A minibinder against a DUF5666 domain-containing protein

The surface covered by the binder had two neighbouring parts: a short helical stretch rich in proline and alanine, and a patch of β-strands bearing large hydrophobic side chains. It belonged to a DUF5666 domain-containing protein from a Deltaproteobacteria bacterium, and the binder was a 69-residue miniprotein. All structures and effects on binding described here came from computed models of the complex, not from measurement.

Target sequence: MSRALPLILALFCLACAPRARVQGVLLSDDQGRLELVEPEGKSTRVHLTPTSAALTALEECTVAVTGPKLGRGVWARDWEVLTAADGSAPFVGRLELRGSNILLHDRQTGSMLMLSPESAAPLAPFNGDIILVIGFVEGPNLIRVMGWRVLEDLP

Starting binder sequence: MKTYIVLEIEDENGAQLPFDLDSEKDRERAEIAKKALEKYGIKYEEEVREIKDPKEFKKTKNGWHYYKR

The predicted pose of the binder on its target:
Amino acid sequence: MSRALPLILALFCLACAPRARVQGVLLSDDQGRLELVEPEGKSTRVHLTPTSAALTALEECTVAVTGPKLGRGVWARDWEVLTAADGSAPFVGRLELRGSNILLHDRQTGSMLMLSPESAAPLAPFNGDIILVIGFVEGPNLIRVMGWRVLEDLP
Amino acid sequence: MKTYIVLEIEDENGAQLPFDLDSEKDRERAEIAKKALEKYGIKYEEEVREIKDPKEFKKTKNGWHYYKR
């Protein structure tokens, strides 16, 4: 009887928690727990949800996380990569192999980008996955891939 | 300790593509990767390695790495 009441109240507190956008450098501790370190030095614990599993691959990047915030914790419902770990501009989206073209559906801008085929050849096994790409812009919608991370596998 | 098929790519990034030898999905992905690399004439070496900690693949040349869970 009394054990059930604290659990119910905790669920209500999270459901009523205001949504926040928190950004910073994403780091993990020695136990694999995630936190965002803000420019002012303040840190926020990041709790994963089914829509934010990709954050486990975004260590050292600067990211923005959106979701319910309670105390110094945020339950990440959505995420955006602001800066890659090396400080360069990220290109983030779903990879699509369409014929001989290798395309990235940039989830953050809505644009369709072409990846130079030779530089993107190692990405072929990740068709349909969410990828973070860094690279050299060779044209308006053309990227020469210099590095990548696979963020989400599709089932 | 897990056993991986590792493709070591001879490009400017020096990328390593690890594939779980015990996963049919990953074995298929390894074949897809080799076919794509060969199509573009990209040199690579294939090895089978036992790895205690998959984070050993974490950092590669140029500060970016393939990170698979």

At the start, the binder's I9, L17 and L37 gathered around the target's P122, and its F19, R29, I32 and A33 around the target's P125. Binder Y40 and I42 lay toward target E118, while binder W64 rested on the strand patch. Every edit was made in the binder, and each design was built from the best design so far and compared with it.

I42→E + W64→Y was predicted to be very harmful, and no reliable complex emerged. Binder I42 had leaned against target E118, where a glutamate would bring like charges together. W64, on the fourth strand, had spanned the target's A84, L132, I134 and G147 through R149, a surface that tyrosine's smaller ring might cover less well. Either edit could have been responsible.

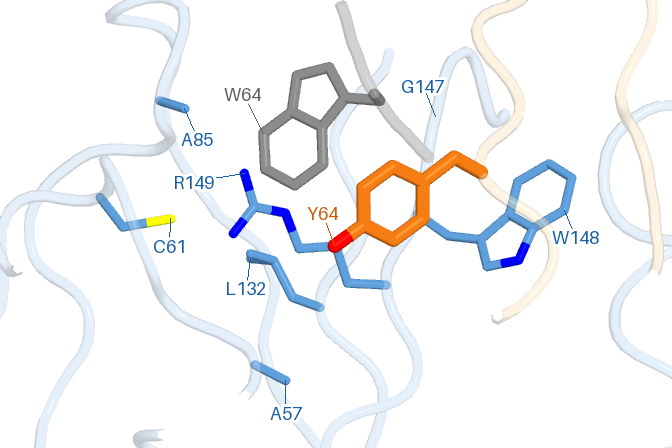
W64→Y near target L132, W148 and R149, with the old side chain in gray, the new one in orange and target residues in blue. Throughout, dashed lines are the polar contacts of just the one model drawn; the discussion ignores those that don't recur across predictions.

R29→Y + Y67→I gave a much poorer predicted binder, without a dependable placement on the target. R29, in the binder's first helix, had lain against target P125, hydrogen-bonded to its backbone and formed salt bridges with target D129 and D153. Tyrosine could not supply that charge. Y67, in a binder loop, had no consistent contact to lose.

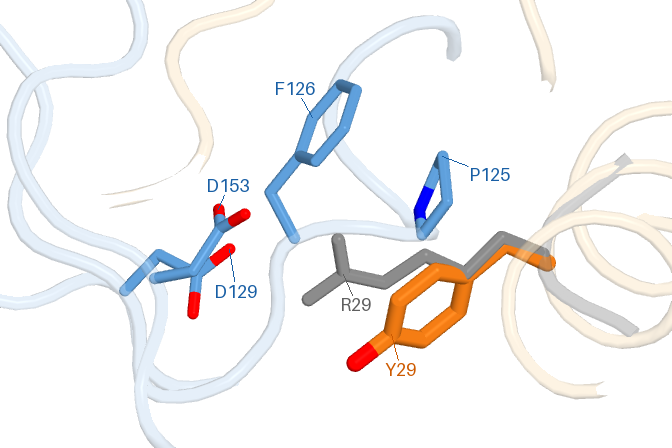
R29→Y beside target P125, F126, D129 and D153.

With E12→D + K58→P, computed binding fell steeply and the complex became uncertain. The binder's loop residue E12 had only grazed target M146, and K58 had no regular partner, so the contacts explained little. Proline lacks a backbone NH and may have disturbed the binder's second helix.

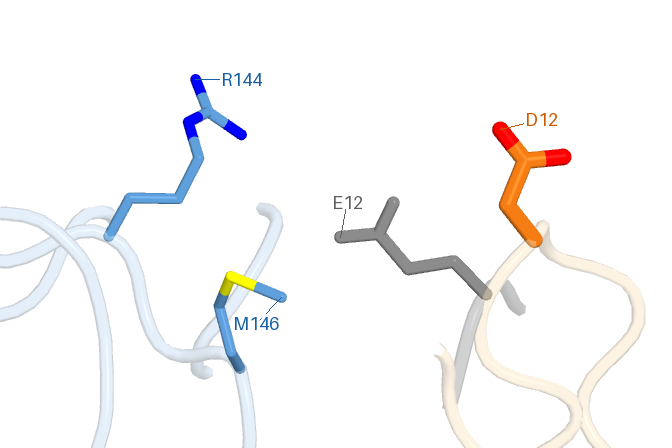
E12→D near target R144 and M146.

D11→Q + L37→R was predicted to do great harm, leaving no trustworthy arrangement of the two chains. D11 sat in a binder loop without a steady partner, but L37, in the first helix, had pressed against target P122. A proline ring offers a nonpolar surface and nothing to balance a charge, which made arginine the likelier culprit.

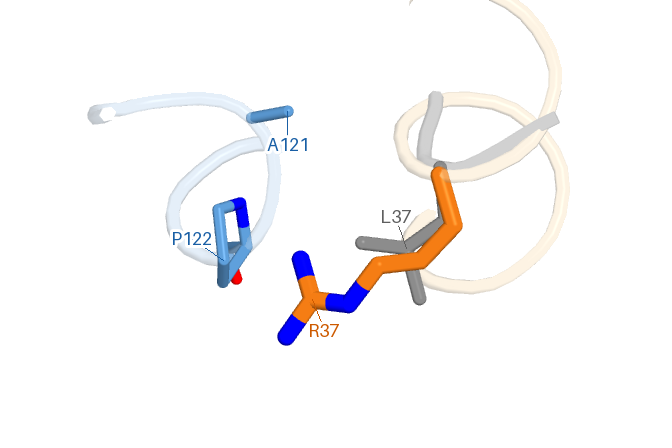
L37→R facing target A121 and P122.

Computed binding also dropped sharply with R29→M + H65→F, and the binder's position was unresolved. Methionine could imitate the aliphatic stem of R29, but not its salt bridges to the target's aspartates. H65, on the binder's fourth strand, had merely brushed target W148, and its share in the loss was unknown.

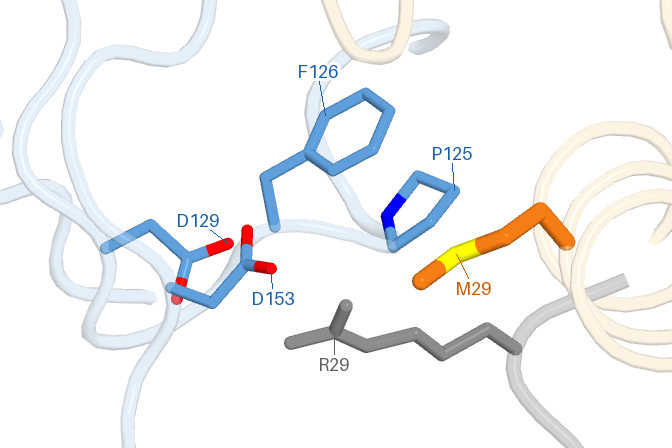
R29→M near target P125, D129 and D153.

L17→V + W64→D made a far poorer predicted binder, for which no convincing complex was found. Valine shortened a side chain that had reached from the binder's second strand to target P122. Aspartate replaced the broad indole with a small charged group, probably a poor match for target L132, I134 and W148.

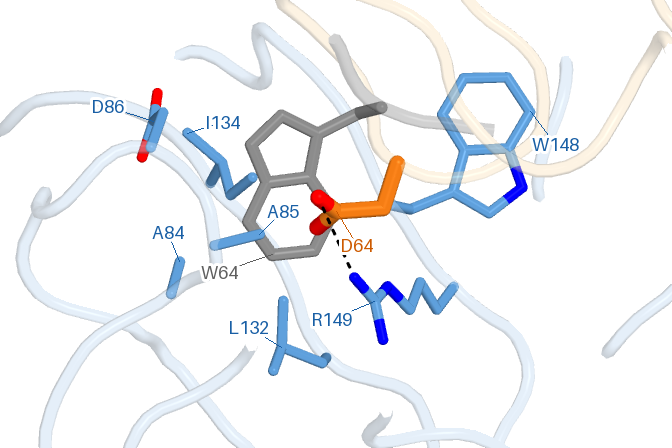
W64→D among target L132, I134, W148 and R149.

The pair K25→D + I42→M was predicted to be strongly harmful, with no settled binding geometry. K25, in the binder's first helix, had donated a hydrogen bond to the backbone of target L154. Aspartate could not do so, and it brought negative charge toward an acidic part of the target. Methionine kept position 42 nonpolar beside target E118, though more flexible.

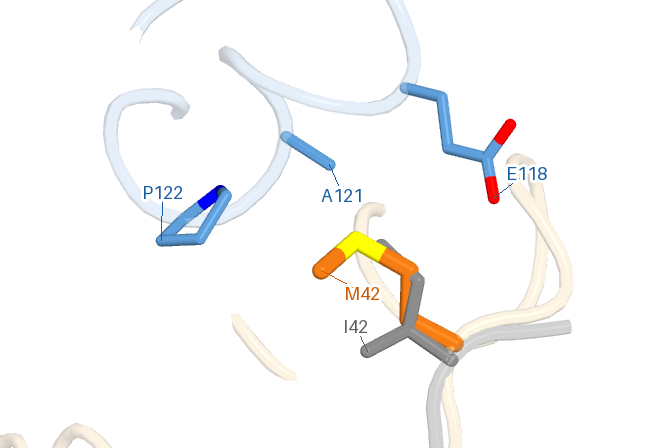
I42→M beside target E118, A121 and P122.

For N13→L + R69→E, computed binding went far down and no placement was reliable. Both were binder loop residues: N13 had scarcely reached target M146, and the terminal R69 had no lasting contact. The edits removed an amide and reversed a charge, but the contacts did not account for the loss.

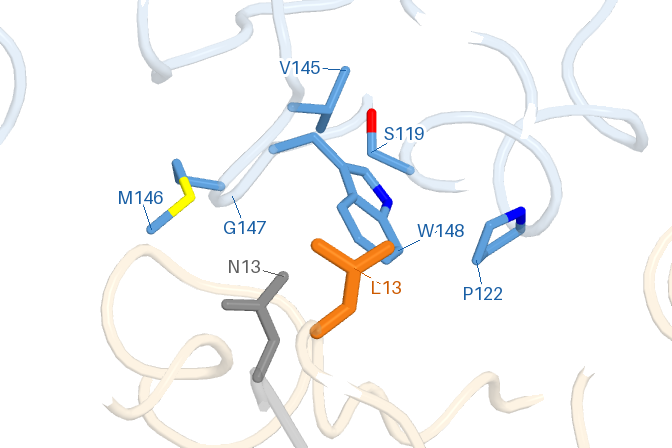
N13→L near target S119, P122 and M146.

K59→E + R69→Q likewise produced a much poorer predicted binder with an uncertain complex. Neither K59, in the binder's second helix, nor R69 had engaged the target steadily. The loss of positive charge may have mattered, or the starting complex may have been so marginal that even peripheral edits unsettled the prediction.

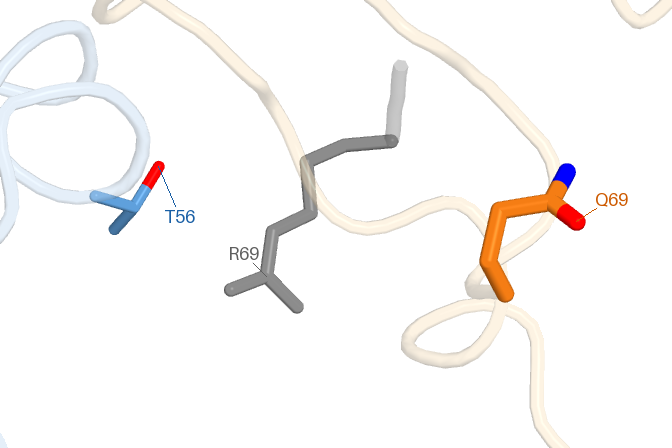
R69→Q with target T56.

R29→P + A33→V was predicted to be severely harmful, and the binder found no definite seat. Both residues had faced target P125 from the first helix. Proline removed the arginine's polar contacts and could kink the helix, while branched valine might crowd a spot where alanine had fitted. None of the edits up to this point was kept.

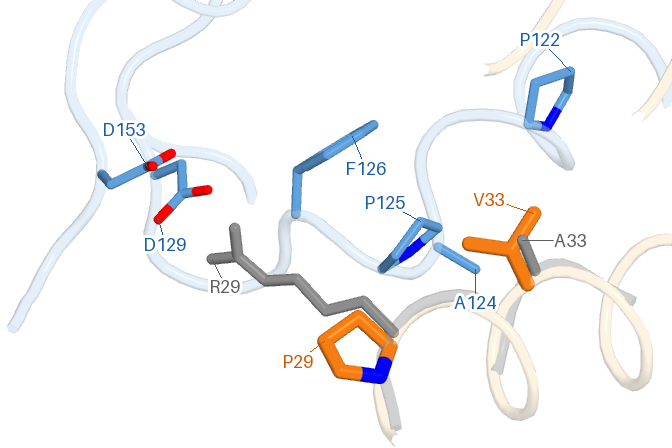
R29→P + A33→V around target P122, P125 and D129.

P18→A + T60→I gave a better predicted binder and became the best design so far. Neither position, on the binder's second strand and second helix respectively, held a steady contact before or after. The binder shifted on the target, and its W64 lost touch with target G147. The benefit was presumably indirect, perhaps because alanine restored a backbone NH to the strand.

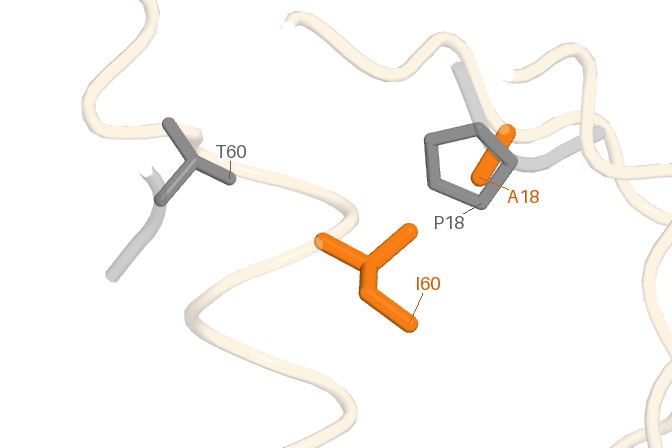
P18→A + T60→I, with no target residue close enough to be drawn.

Computed binding went down with Y40→N + Y67→H, and the pair was dropped. Y40, in the binder's first helix, had covered target P117, E118 and A121, whereas the shorter asparagine reached only A121. Binder Y67 by now lay against target M146 and shared a backbone-to-backbone hydrogen bond with it; histidine kept the packing but lost the bond. Either loss could explain the decline.

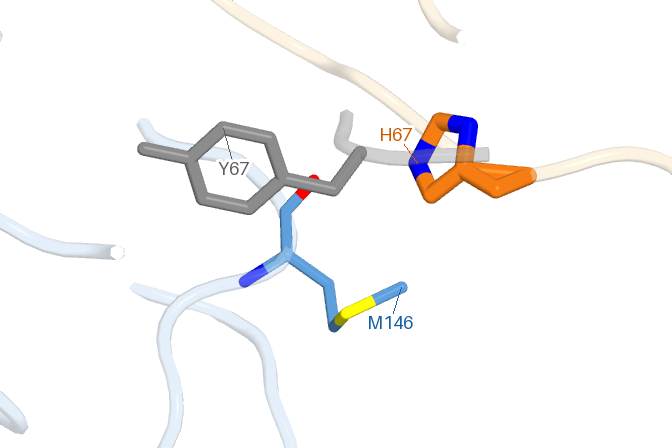
Y67→H beside target M146.

R29→K + P54→A was predicted to be helpful, and both edits were carried forward. Lysine stayed against target P125 but gave up the arginine's hydrogen bond to that residue and its salt bridge with target D129, so those bonds were evidently dispensable. Position 54, in the second helix, remained out of steady contact, while binder N13 gained a hydrogen bond to the backbone of target M146. Unlike tyrosine, methionine and proline, lysine preserved the positive charge at position 29, although the gain could equally have come from P54→A.

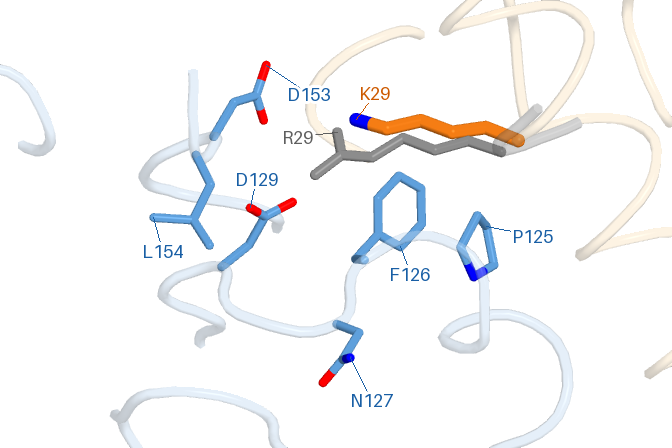
R29→K near target P125, D129 and D153.

L17→E + F19→R sent computed binding steeply down, leaving no credible complex. From the binder's second strand, L17 had contacted target P122 and F126, and F19 had contacted target P125. Charged groups would have to shed water to lie on these nonpolar rings, probably with little in return.

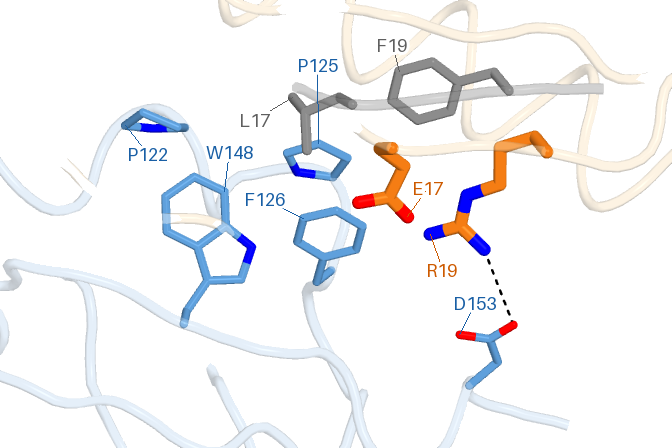
L17→E + F19→R facing target P122, P125 and F126.

K61→Y + Y66→E was predicted to be harmless but brought no clear gain, and was not retained. Binder K61, in the second helix, had formed a salt bridge with target D153, which tyrosine did not replace. On the fourth strand, glutamate skimmed target M146 just as Y66 had. Neither side chain appeared essential in this design.

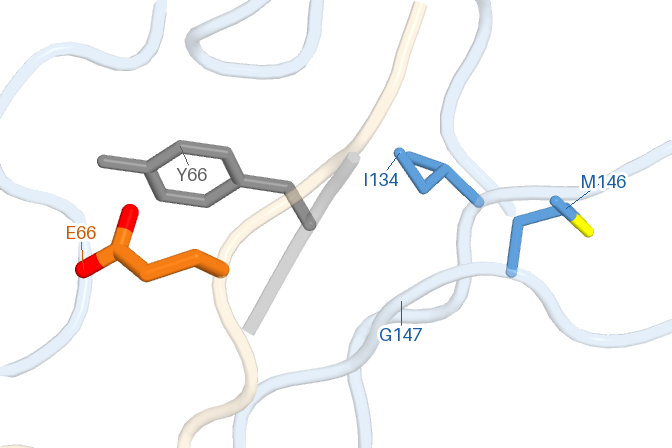
Y66→E near target I134, M146 and G147.

A36→L + Y66→F yielded a far poorer predicted binder that could not be placed with confidence. A36, in the binder's first helix, had sat directly against target A121, and leucine may have been awkward in that close fit. Y66 had only grazed target M146, and its position had just accepted glutamate. Suspicion therefore leaned toward leucine, without proof.

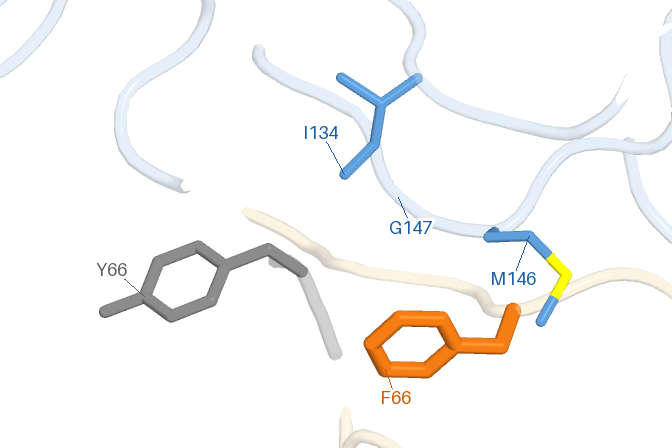
Y66→F near target I134, M146 and G147.

With V6→A + K58→N, computed binding rose greatly, making this the best design so far. Position 6, on the binder's first strand, had no steady contact in either form. Binder K58 had by then acquired a hydrogen bond to the backbone of target T56 and a salt bridge with target E59, and asparagine kept neither. The binder shifted, however. Its L17 traded target F126 for W148, its Y40 gained a hydrogen bond to the backbone of target S100, and its I42 again met target E118. Meanwhile binder N13 lost its bond to target M146, and binder A15 left target W148. The gain plausibly came from this reseating, and could not be assigned to either edit alone.

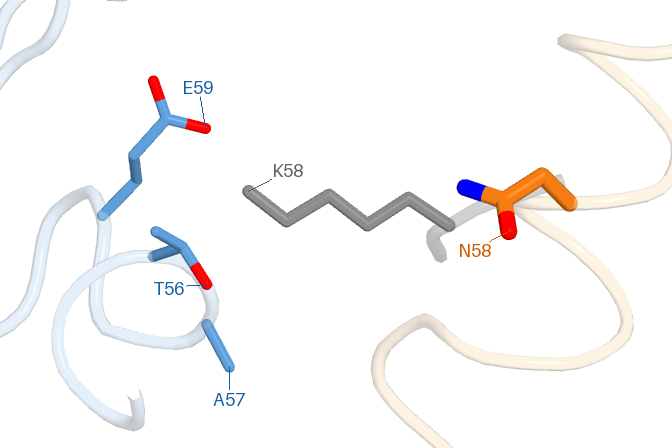
K58→N near target T56, A57 and E59.

I9→L + K29→I was predicted to be highly harmful, with no well-defined complex. I9, on the binder's first strand, had touched target P122, and leucine offered the same volume in a different shape. Isoleucine at position 29 put a short, branched side chain beside target P125. As in every unfavorable design edited there, the positive charge was gone.

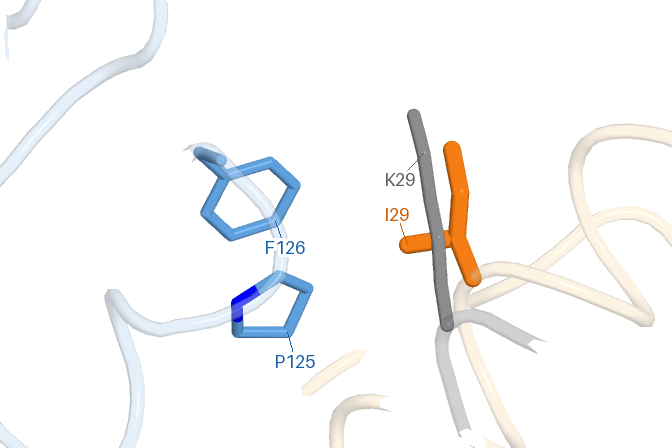
K29→I beside target P125 and F126.

A36→W + G63→R made a poorer predicted binder and was set aside. Tryptophan exchanged alanine's contact with target A121 for target L97, S100, I102 and A124, while arginine, like the loop glycine before it, only brushed target W148 and R149. Binder Y67 gained a hydrogen bond to target W148 but lost target G147, and binder I32 came away from target P125. As with leucine, bulk at position 36 may have kept the helix from sitting closely.

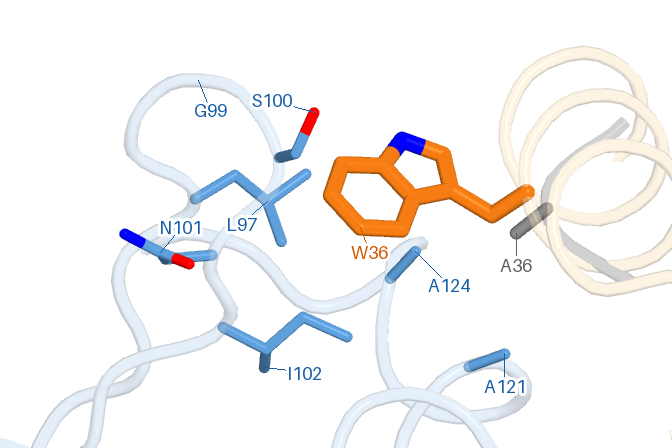
A36→W among target L97, S100, I102, A121 and A124.

The best design overall carried V6→A + P18→A + R29→K + P54→A + K58→N + T60→I. It was a far better predicted binder than the start, with a confidently modelled interface. Of its edited residues, only K29 steadily touched the target.

Final binder sequence: MKTYIALEIEDENGAQLAFDLDSEKDREKAEIAKKALEKYGIKYEEEVREIKDAKEFNKIKNGWHYYKR

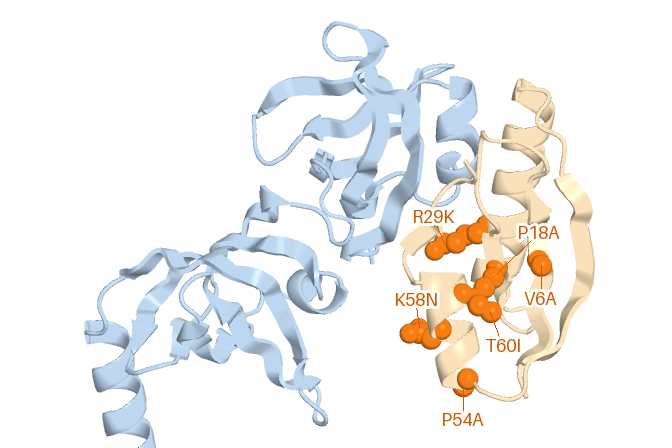
The whole final complex, with the target in pale blue, the binder in pale orange and side chains that differ from the start as orange spheres.

Taken together, the predictions favored nonpolar cover for the target's prolines: binder I9, L17 and L37 on P122, and binder I32, A33 and the stem of K29 on P125. They favored a long, positive side chain at binder position 29, a small one at 36 opposite target A121, and tyrosine at 40, spanning target P117 and the backbone of S100. Binder I42 and N13 met target E118, with N13 also hydrogen-bonding to target R144.

On the strand patch, the favored arrangement set the large ring of binder W64 against target C61, A85, L132, W148 and R149. Binder H65 and Y67 paired their backbones with target W148 and M146, binder Y66 lay on target D86 and I134, and Y67 extended to target S119.

Since edits always came in pairs, these preferences remained inferences. The predictions argued against charged groups on the nonpolar contacts, a smaller residue at binder position 64, bulk at 36 and new prolines in the helices. They favored preserving the hydrophobic contacts and the close fit of the backbones over retaining every salt bridge.